The target is a BrnT family toxin from Rhizobiaceae, possibly a single domain of it: MRIVFDEIKRRSNIQKHGYDFDLIEHSFFVAARIFEAKQGRKVAIGPIGPNLISVIFVPLGREGLSVLSMRRASKKERRAYGIV

The starting binder is an antibody Fv with a heavy and a light chain: VH: EVKLVESGGGLVQPGGSRKLSCAASGFDFEFYGMAWVRQAPGKGPEWVAFIFYAVNPTYYADTVTGRFTISRENAKNTLYLEMSSLRSEDTAMYYCARRERDGIRSRRLEYWGQGTSVTVSS VL: DVVMTQTPLSLPVSLGDQASISCRSSQSLPFYSSSITTHWYLQKPGQSPKLLIYKLPSRASGVPDRFSGSGSGTDFTLKISRVEAEDLGVYFCSQYYEYTMTFGGGTKLEIK

Co-folded model of the target and the binder:
Amino acid sequence: MRIVFDEIKRRSNIQKHGYDFDLIEHSFFVAARIFEAKQGRKVAIGPIGPNLISVIFVPLGREGLSVLSMRRASKKERRAYGIV
Amino acid sequence: EVKLVESGGGLVQPGGSRKLSCAASGFDFEFYGMAWVRQAPGKGPEWVAFIFYAVNPTYYADTVTGRFTISRENAKNTLYLEMSSLRSEDTAMYYCARRERDGIRSRRLEYWGQGTSVTVSS
Amino acid sequence: DVVMTQTPLSLPVSLGDQASISCRSSQSLPFYSSSITTHWYLQKPGQSPKLLIYKLPSRASGVPDRFSGSGSGTDFTLKISRVEAEDLGVYFCSQYYEYTMTFGGGTKLEIK
């Protein structure tokens, strides 16, 4: 499975949210809880280090995905992940 | 031109501490993940730590976990390695390196500094 | 935790010889093509390692075409078609997996 992203979006996400798409490894998606979002997008919520992270992505068929946004999970997203 | 210059090495007694610096120039430092890699005399390199830009998540080799701290000051284009509880097996040349980015995620280290030597001996 | 094993430890050659250096990883990597994250470095005395091959068979900038890398799974090879004096030194393979990187112990390419 390939993880791809646009470099302009990567740099913008670093500036806006402080998270680097390049941090994401395949194991993040294996461990994440995945939810549907609008317009064919999905949200993966899972841990990276000590933080719970929300990644918005678009599937690219069965063999890849395109990352659109990455940020710290919101309170609502943490509840959806099941931090109880 | 990409340049990485390490400093802060020297002779340290066992149990001591040392802080290494790596001055970066010639690239947008804040957009690159950075690594420390060490090499004991006559041995292969050993990865020590990675740090990323985003909230600076950090990762460590098992051999140094709990004793070493990688950090960065993006405003100063500087990478750091704080070493504590030093042991004789920490004796090595310490290099900083830039983690390259490409669309296929090769994770290669293309640019390395010249290194700074740390010797742990009584 | 990946262990990279290089053979031989020392490779004496004459200038102009073909040289071949092997690297074996202790496990195949899930989610990755091993060739994507397997790299080769050359270290000359008193210098830091320099990248030769990344994402097999890609050569780093300025690396001549007499260097070629190949392999898949757990077995990787670096070949030098005609050894020149500037090729002498210690060669290291490396592999990245999930925030960790492992290097081989090295192969010294030296004159007979």

The site has a basic side, where target R10 and R11 lie on a helix with I14, and an acidic side, where target D22 and E25 flank the hydrophobic L23. The heavy chain covers the helix, L23 and D22, while the light chain gathers around E25 and reaches target H26, S27 and V30. Residues are numbered sequentially along each chain, not by an antibody convention. All structures and binding effects are computed rather than measured, and may be mistaken. Each variant is made from, and compared with, the best design so far, called the parent.

The first variant combines F to L at heavy position 52 with Y to A at light position 32, and the predicted verdict is destabilizing for binding. In the parent, heavy F52 of CDR-H2 rests against target L23, while light Y32 of CDR-L1 hydrogen bonds to target E25 and lies against H26. Both replacements remove an aromatic ring, and alanine also gives up the hydroxyl. The variant has no reliable modelled placement, and the loss cannot be assigned to either replacement alone.

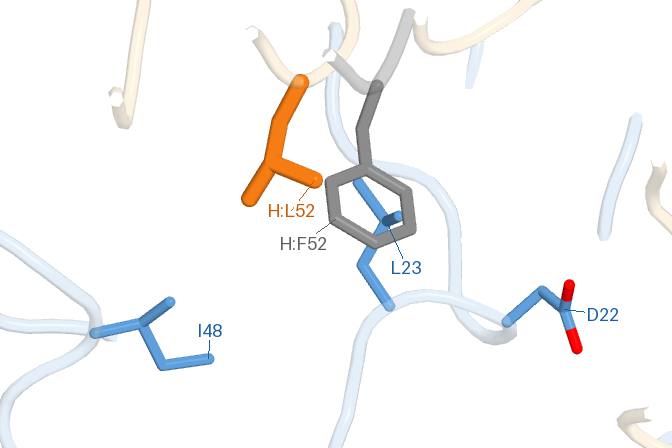
F to L at heavy position 52 near target D22, L23 and I48, with the old side chain gray, the new one orange and target residues blue. In every panel, a dashed line is a polar contact in that particular model; a bond that most other predictions lack is treated as absent in the text.

With D to S at heavy position 28, the binder is predicted to hold the target less tightly. Heavy D28, in CDR-H1, forms a salt bridge with target R11. Serine is shorter and uncharged, so the lost attraction is a likely cause, although the variant's own contacts are uncertain.

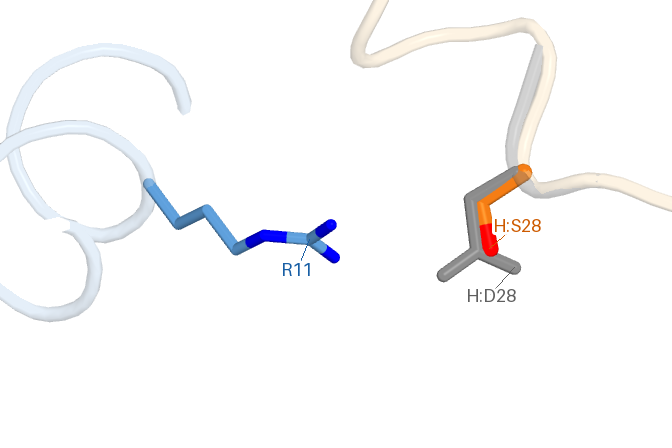
D to S at heavy position 28, laid onto the parent's pose beside target R11.

Checked in silico, F to P at heavy position 52 together with Y to T at light position 32 looks like a downgrade. The rings that meet target L23 and H26 are again removed. Threonine has a hydroxyl but probably lacks the reach to bring it to target E25, and proline may distort the backbone. No dependable complex emerges to separate these possibilities.

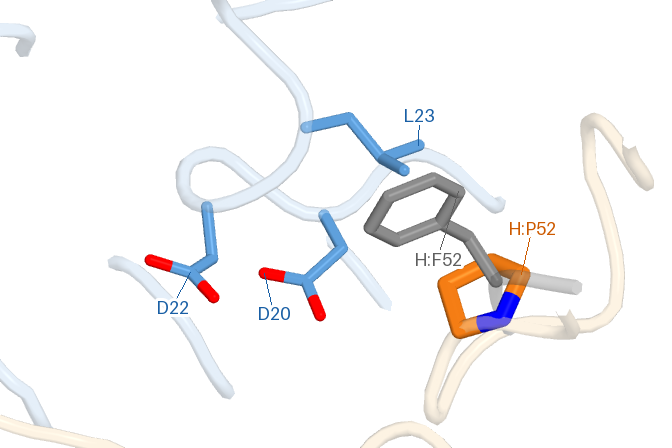
F to P at heavy position 52, with target D20, D22 and L23.

Replacing D with N at heavy position 28 makes predicted binding weaker. Asparagine nearly matches aspartate in size and can form hydrogen bonds, but it cannot form the salt bridge with target R11. The bound geometry is unresolved, yet the serine and asparagine results together suggest that this position needs the negative charge itself.

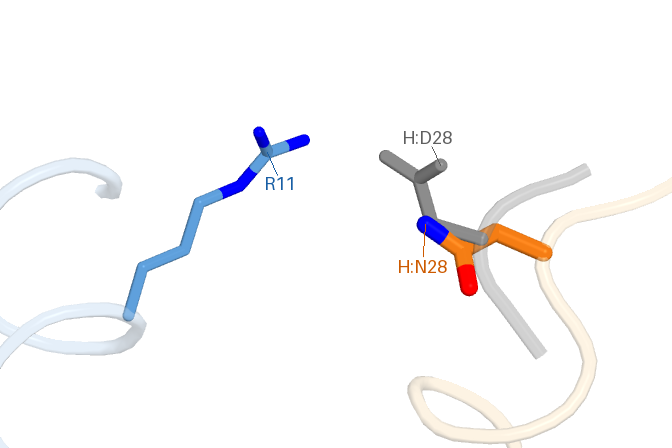
D to N at heavy position 28, with target R11.

For R to I at heavy position 101, the computed verdict is strongly stabilizing for binding. The arginine, in CDR-H3, forms a salt bridge with target E7, but it also presses against R10 and holds its positive charge close to both R10 and R11. Isoleucine gives up the bridge and fits against target R10 and D22. Elsewhere, heavy R99 gains a salt bridge with target E25, and heavy P57 gains contact with target G49.

Relief of repulsion plausibly outweighs the lost ion pair, since a charged side chain feels all its neighbours, including those it does not pair with. This variant becomes the parent, and heavy I101 is carried forward.

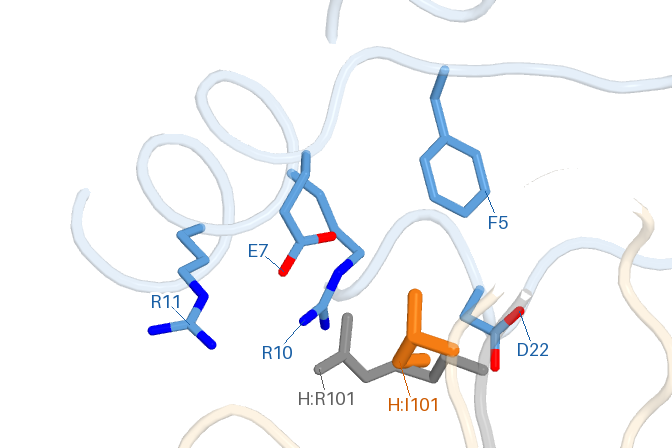
R to I at heavy position 101, with target F5, E7, R10, R11 and D22.

With Y to L at light position 96, the modelled binder appears to bind far less tightly. The tyrosine, in CDR-L3, lies against target E25 and hydrogen bonds to it, whereas leucine makes no lasting contact with the target. The heavy chain is also affected: P57 loses target I48 and G49, and R99 loses its hydrogen bond to the target D22 backbone. The tyrosine may therefore help to seat the wider interface.

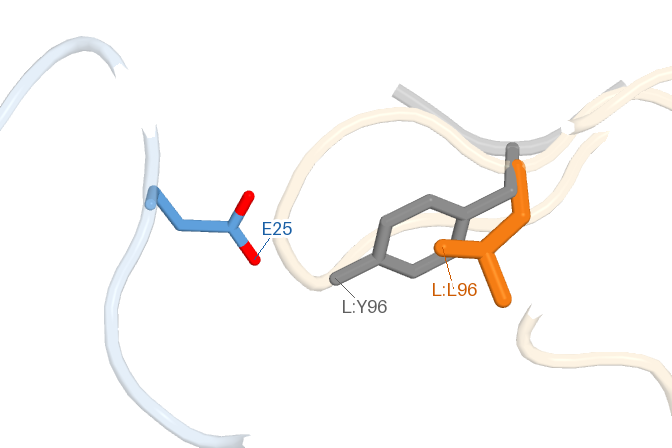
Y to L at light position 96, with target E25.

In the calculation, I to D at heavy position 101 with Y to H at light position 96 looks like a severe downgrade. Aspartate puts a negative charge where isoleucine touches target D22 as well as R10, and histidine may be too short to keep the tyrosine's bond to target E25. Either could contribute, but the variant cannot be placed on the target with confidence.

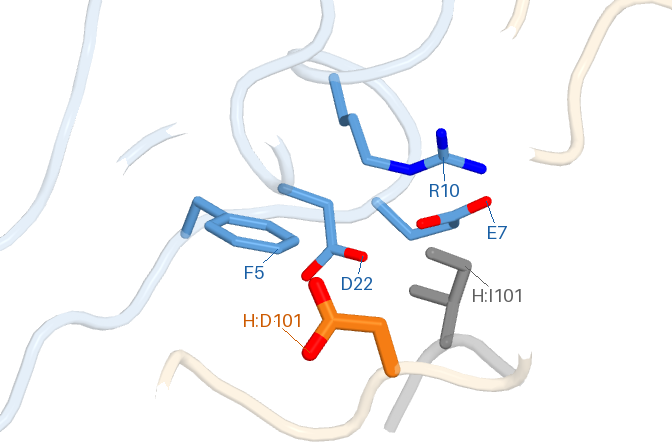
I to D at heavy position 101, laid onto the parent's pose with target F5, E7, R10 and D22.

Pairing N to Y at heavy position 56 with E to S at light position 98 makes predicted binding much weaker. In the parent, heavy N56 of CDR-H2 hydrogen bonds to the backbone of target G18 and nestles against Y19 and L23. The bulkier tyrosine finds no stable contact. Light E98, in CDR-L3, hydrogen bonds to target S27 and lies against E25 despite their like charges, while serine only grazes E25.

Heavy F52 and R105 gain some packing, but heavy V55 loses target G18, and heavy P57 loses target I48 and G49. Any relief of repulsion seems too small to repay these losses, though the effects of the two replacements cannot be separated.

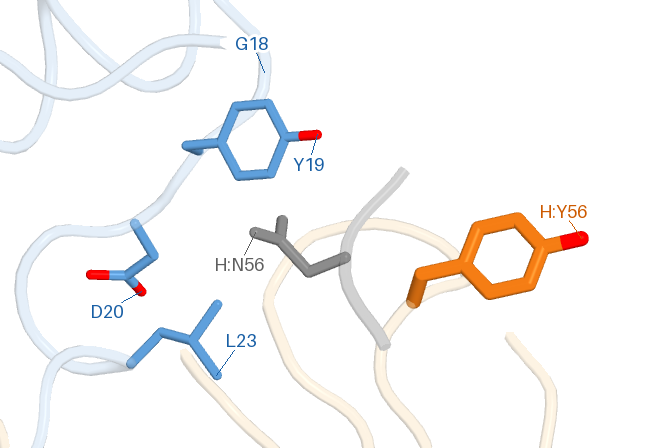
N to Y at heavy position 56, with target G18, Y19, D20 and L23.

The variant with N to E at heavy position 56 and R to K at heavy position 105 is predicted to be strongly destabilizing for binding. Glutamate gives up the asparagine's contacts and merely brushes target N51. Heavy R105, in CDR-H3, touches target I3, forms a salt bridge with D22 and bonds to the I24 backbone. Lysine loses I3 but keeps the polar contacts and adds bonds to the backbone of target F21 and D22.

Heavy I101 gains target F5, while heavy P57, Y59 and R99 lose contacts. The pattern casts suspicion on position 56, without isolating it.

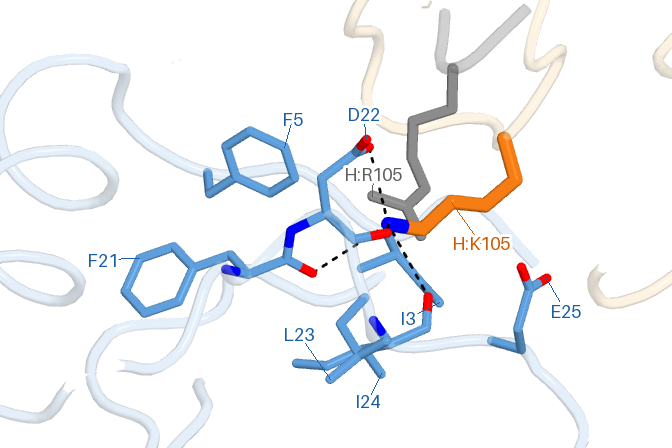
R to K at heavy position 105, with target residues including I3, F21, D22 and I24.

With Y to D at heavy position 53 and R to K at heavy position 105, the binder is expected to bind less tightly. Heavy Y53, in CDR-H2, covers target I14 and G18. Aspartate only skims target G18, Y19 and D20, and may be repelled by the last. Here the lysine keeps target I3 and bonds to the backbone of D22 and I24, but lacks the salt bridge. Heavy I101 again gains target F5, and heavy P57 loses target G49. Lost packing and poorer charge pairing could both contribute.

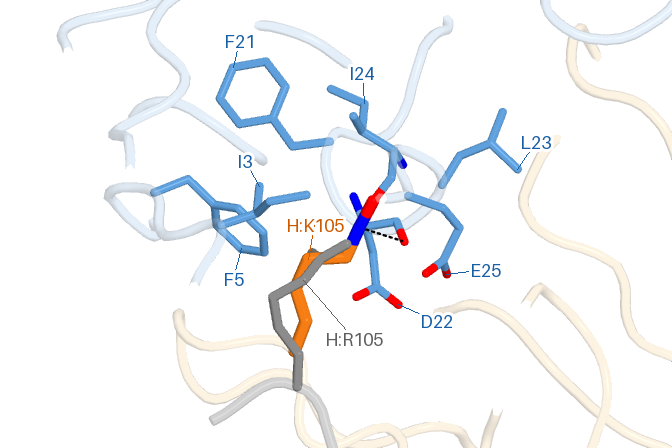
R to K at heavy position 105, with target residues including I3, F5, D22 and I24.

Assessed by computation, V to A at heavy position 55 with R to K at heavy position 99 looks like a major downgrade. In the parent, heavy V55 touches target G18, and heavy R99 of CDR-H3 pairs with target D22 and E25 while bonding to the D22 backbone. Alanine offers less surface, and lysine keeps the charge without the broad guanidinium group that can engage several acceptors at once. Both explanations are tentative, because the variant yields no trustworthy bound structure.

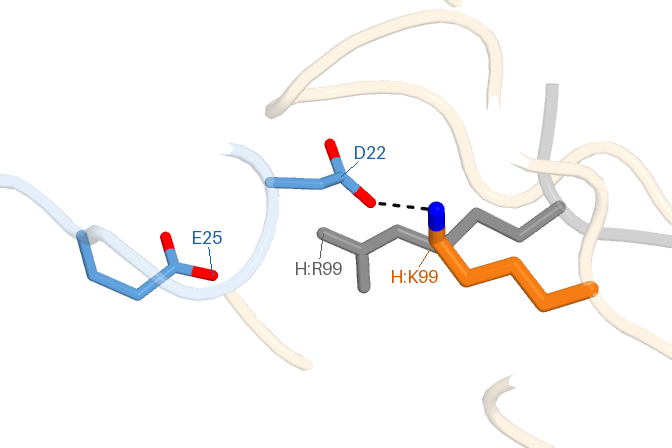
R to K at heavy position 99, with target D22 and E25.

Replacing R with G at heavy position 107 makes computed binding much weaker. This CDR-H3 arginine forms salt bridges with target D22 and E25 and hydrogen bonds to the backbone of D22 and I24. Glycine removes the whole side chain and may loosen the loop. The variant's placement is uncertain, but the result suggests that positive charge is valuable opposite this acidic stretch.

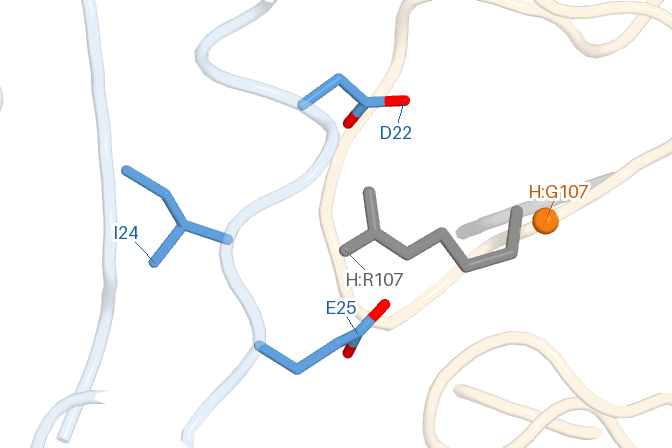
R to G at heavy position 107, laid onto the parent's pose with target D22, I24 and E25.

For Y to F at light position 99, the predicted verdict is strongly destabilizing for binding. Phenylalanine at this CDR-L3 position still lies against target L23 and E25, but without the hydroxyl it loses the hydrogen bond to the L23 backbone. Heavy Y53 and V55 also lose target G18 and heavy P57 loses target I48, although heavy F52 gains target D22. A bond to the backbone imposes distance and direction, so the hydroxyl probably helps to hold the binder in register.

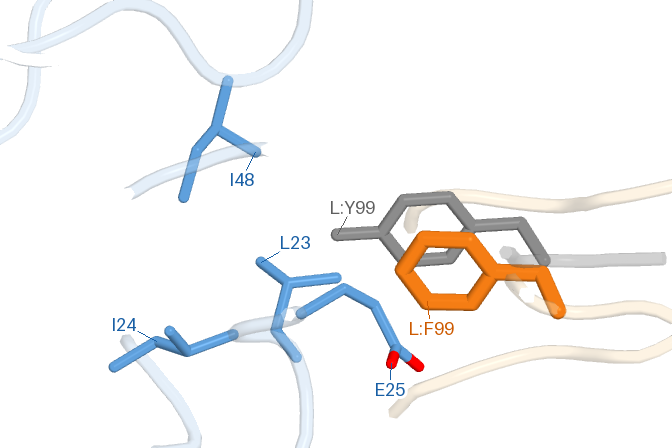
Y to F at light position 99, with target L23, I24, E25 and I48.

With F to D at heavy position 31 and F to V at heavy position 52, the binder appears in the model to bind far less tightly. Heavy F31, in CDR-H1, spreads over target R11, I14 and Q15, and its backbone bonds to R10. Aspartate might suit the nearby arginines, but it cannot supply the ring's surface, and valine has less reach toward target L23 than heavy F52. No convincing complex is found, and the share of each replacement is unknown.

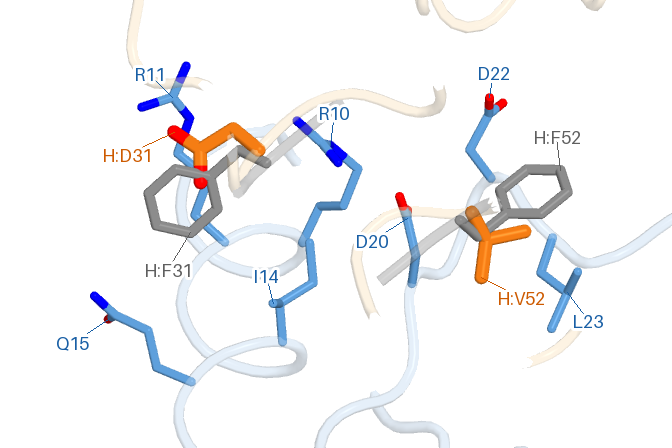
F to D at heavy position 31 and F to V at heavy position 52, laid onto the parent's pose with target residues including R10, R11, I14, Q15 and L23.

Checked in silico, F to K at heavy position 52 looks like a large downgrade. A flexible, charged chain replaces the ring that meets target L23, and the binding geometry becomes uncertain. This variant isolates position 52 and, in agreement with those carrying leucine, proline or valine there, suggests a preference for a broad aromatic surface.

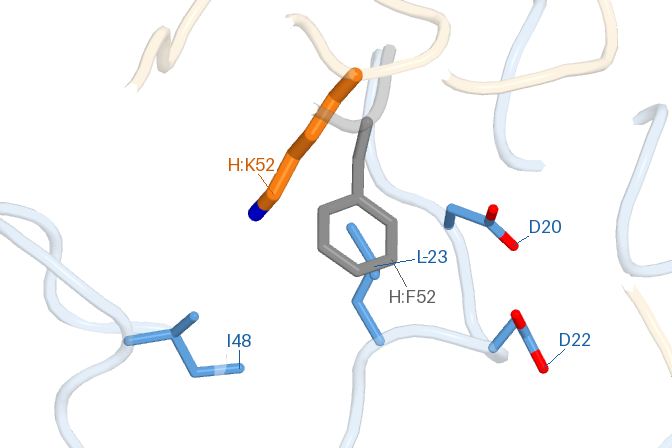
F to K at heavy position 52, with target D20, D22, L23 and I48.

Combining Y to T at heavy position 53 with F to Y at light position 31 makes predicted binding stronger. Threonine gives up target G18, keeps I14 and adds a hydrogen bond to D20. Unlike the aspartate tried here, it offers a methyl group for packing and a hydroxyl that can donate to a carboxylate. Light Y31, in CDR-L1, rests on target H26 and V30 as the phenylalanine does. The new bond is a plausible source of the gain, but neither replacement is tested alone. Both are kept.

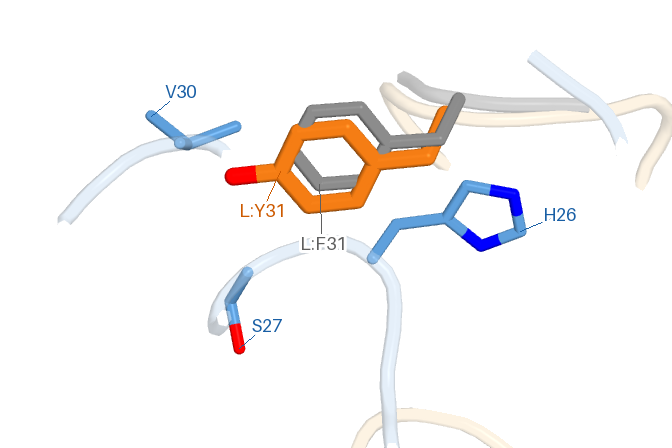
F to Y at light position 31, with target H26, S27 and V30.

The best design overall carries heavy T53, heavy I101 and light Y31. Its interface is modelled with confidence, and its predicted binding is far better than that of the starting design.

Its sequence is: VH: EVKLVESGGGLVQPGGSRKLSCAASGFDFEFYGMAWVRQAPGKGPEWVAFIFTAVNPTYYADTVTGRFTISRENAKNTLYLEMSSLRSEDTAMYYCARREIDGIRSRRLEYWGQGTSVTVSS VL: DVVMTQTPLSLPVSLGDQASISCRSSQSLPYYSSSITTHWYLQKPGQSPKLLIYKLPSRASGVPDRFSGSGSGTDFTLKISRVEAEDLGVYFCSQYYEYTMTFGGGTKLEIK

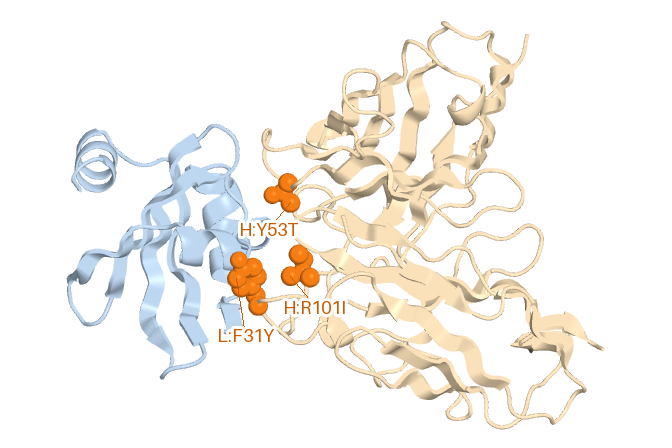
The whole final complex, with the target pale blue, the binder pale orange and the side chains that differ from the start as orange spheres.

The predictions favor a binder that answers each part of this site with its own chemistry. Around target D22 and E25, they favor arginine at heavy position 107 and, on the evidence of paired replacements, at heavy 99 and 105. They also favor tyrosines at light 96 and 99, whose hydroxyls reach target E25 and the L23 backbone. Along the basic helix, they favor aspartate at heavy 28 and an uncharged, hydrophobic isoleucine at heavy 101.

Aromatic rings suit the exposed hydrophobic surfaces, most clearly at heavy 52 against target L23, and less certainly at heavy 31, light 31 and light 32. Compact, neutral polar residues, threonine at heavy 53 and asparagine at heavy 56, appear to suit the target loop from G18 to D20. The predictions discourage placing positive charge beside target R10 and R11, neutralizing the partner of R11, stripping the ring from heavy 52, and assuming that a conservative replacement is harmless when it removes a hydrogen bond to the target's backbone.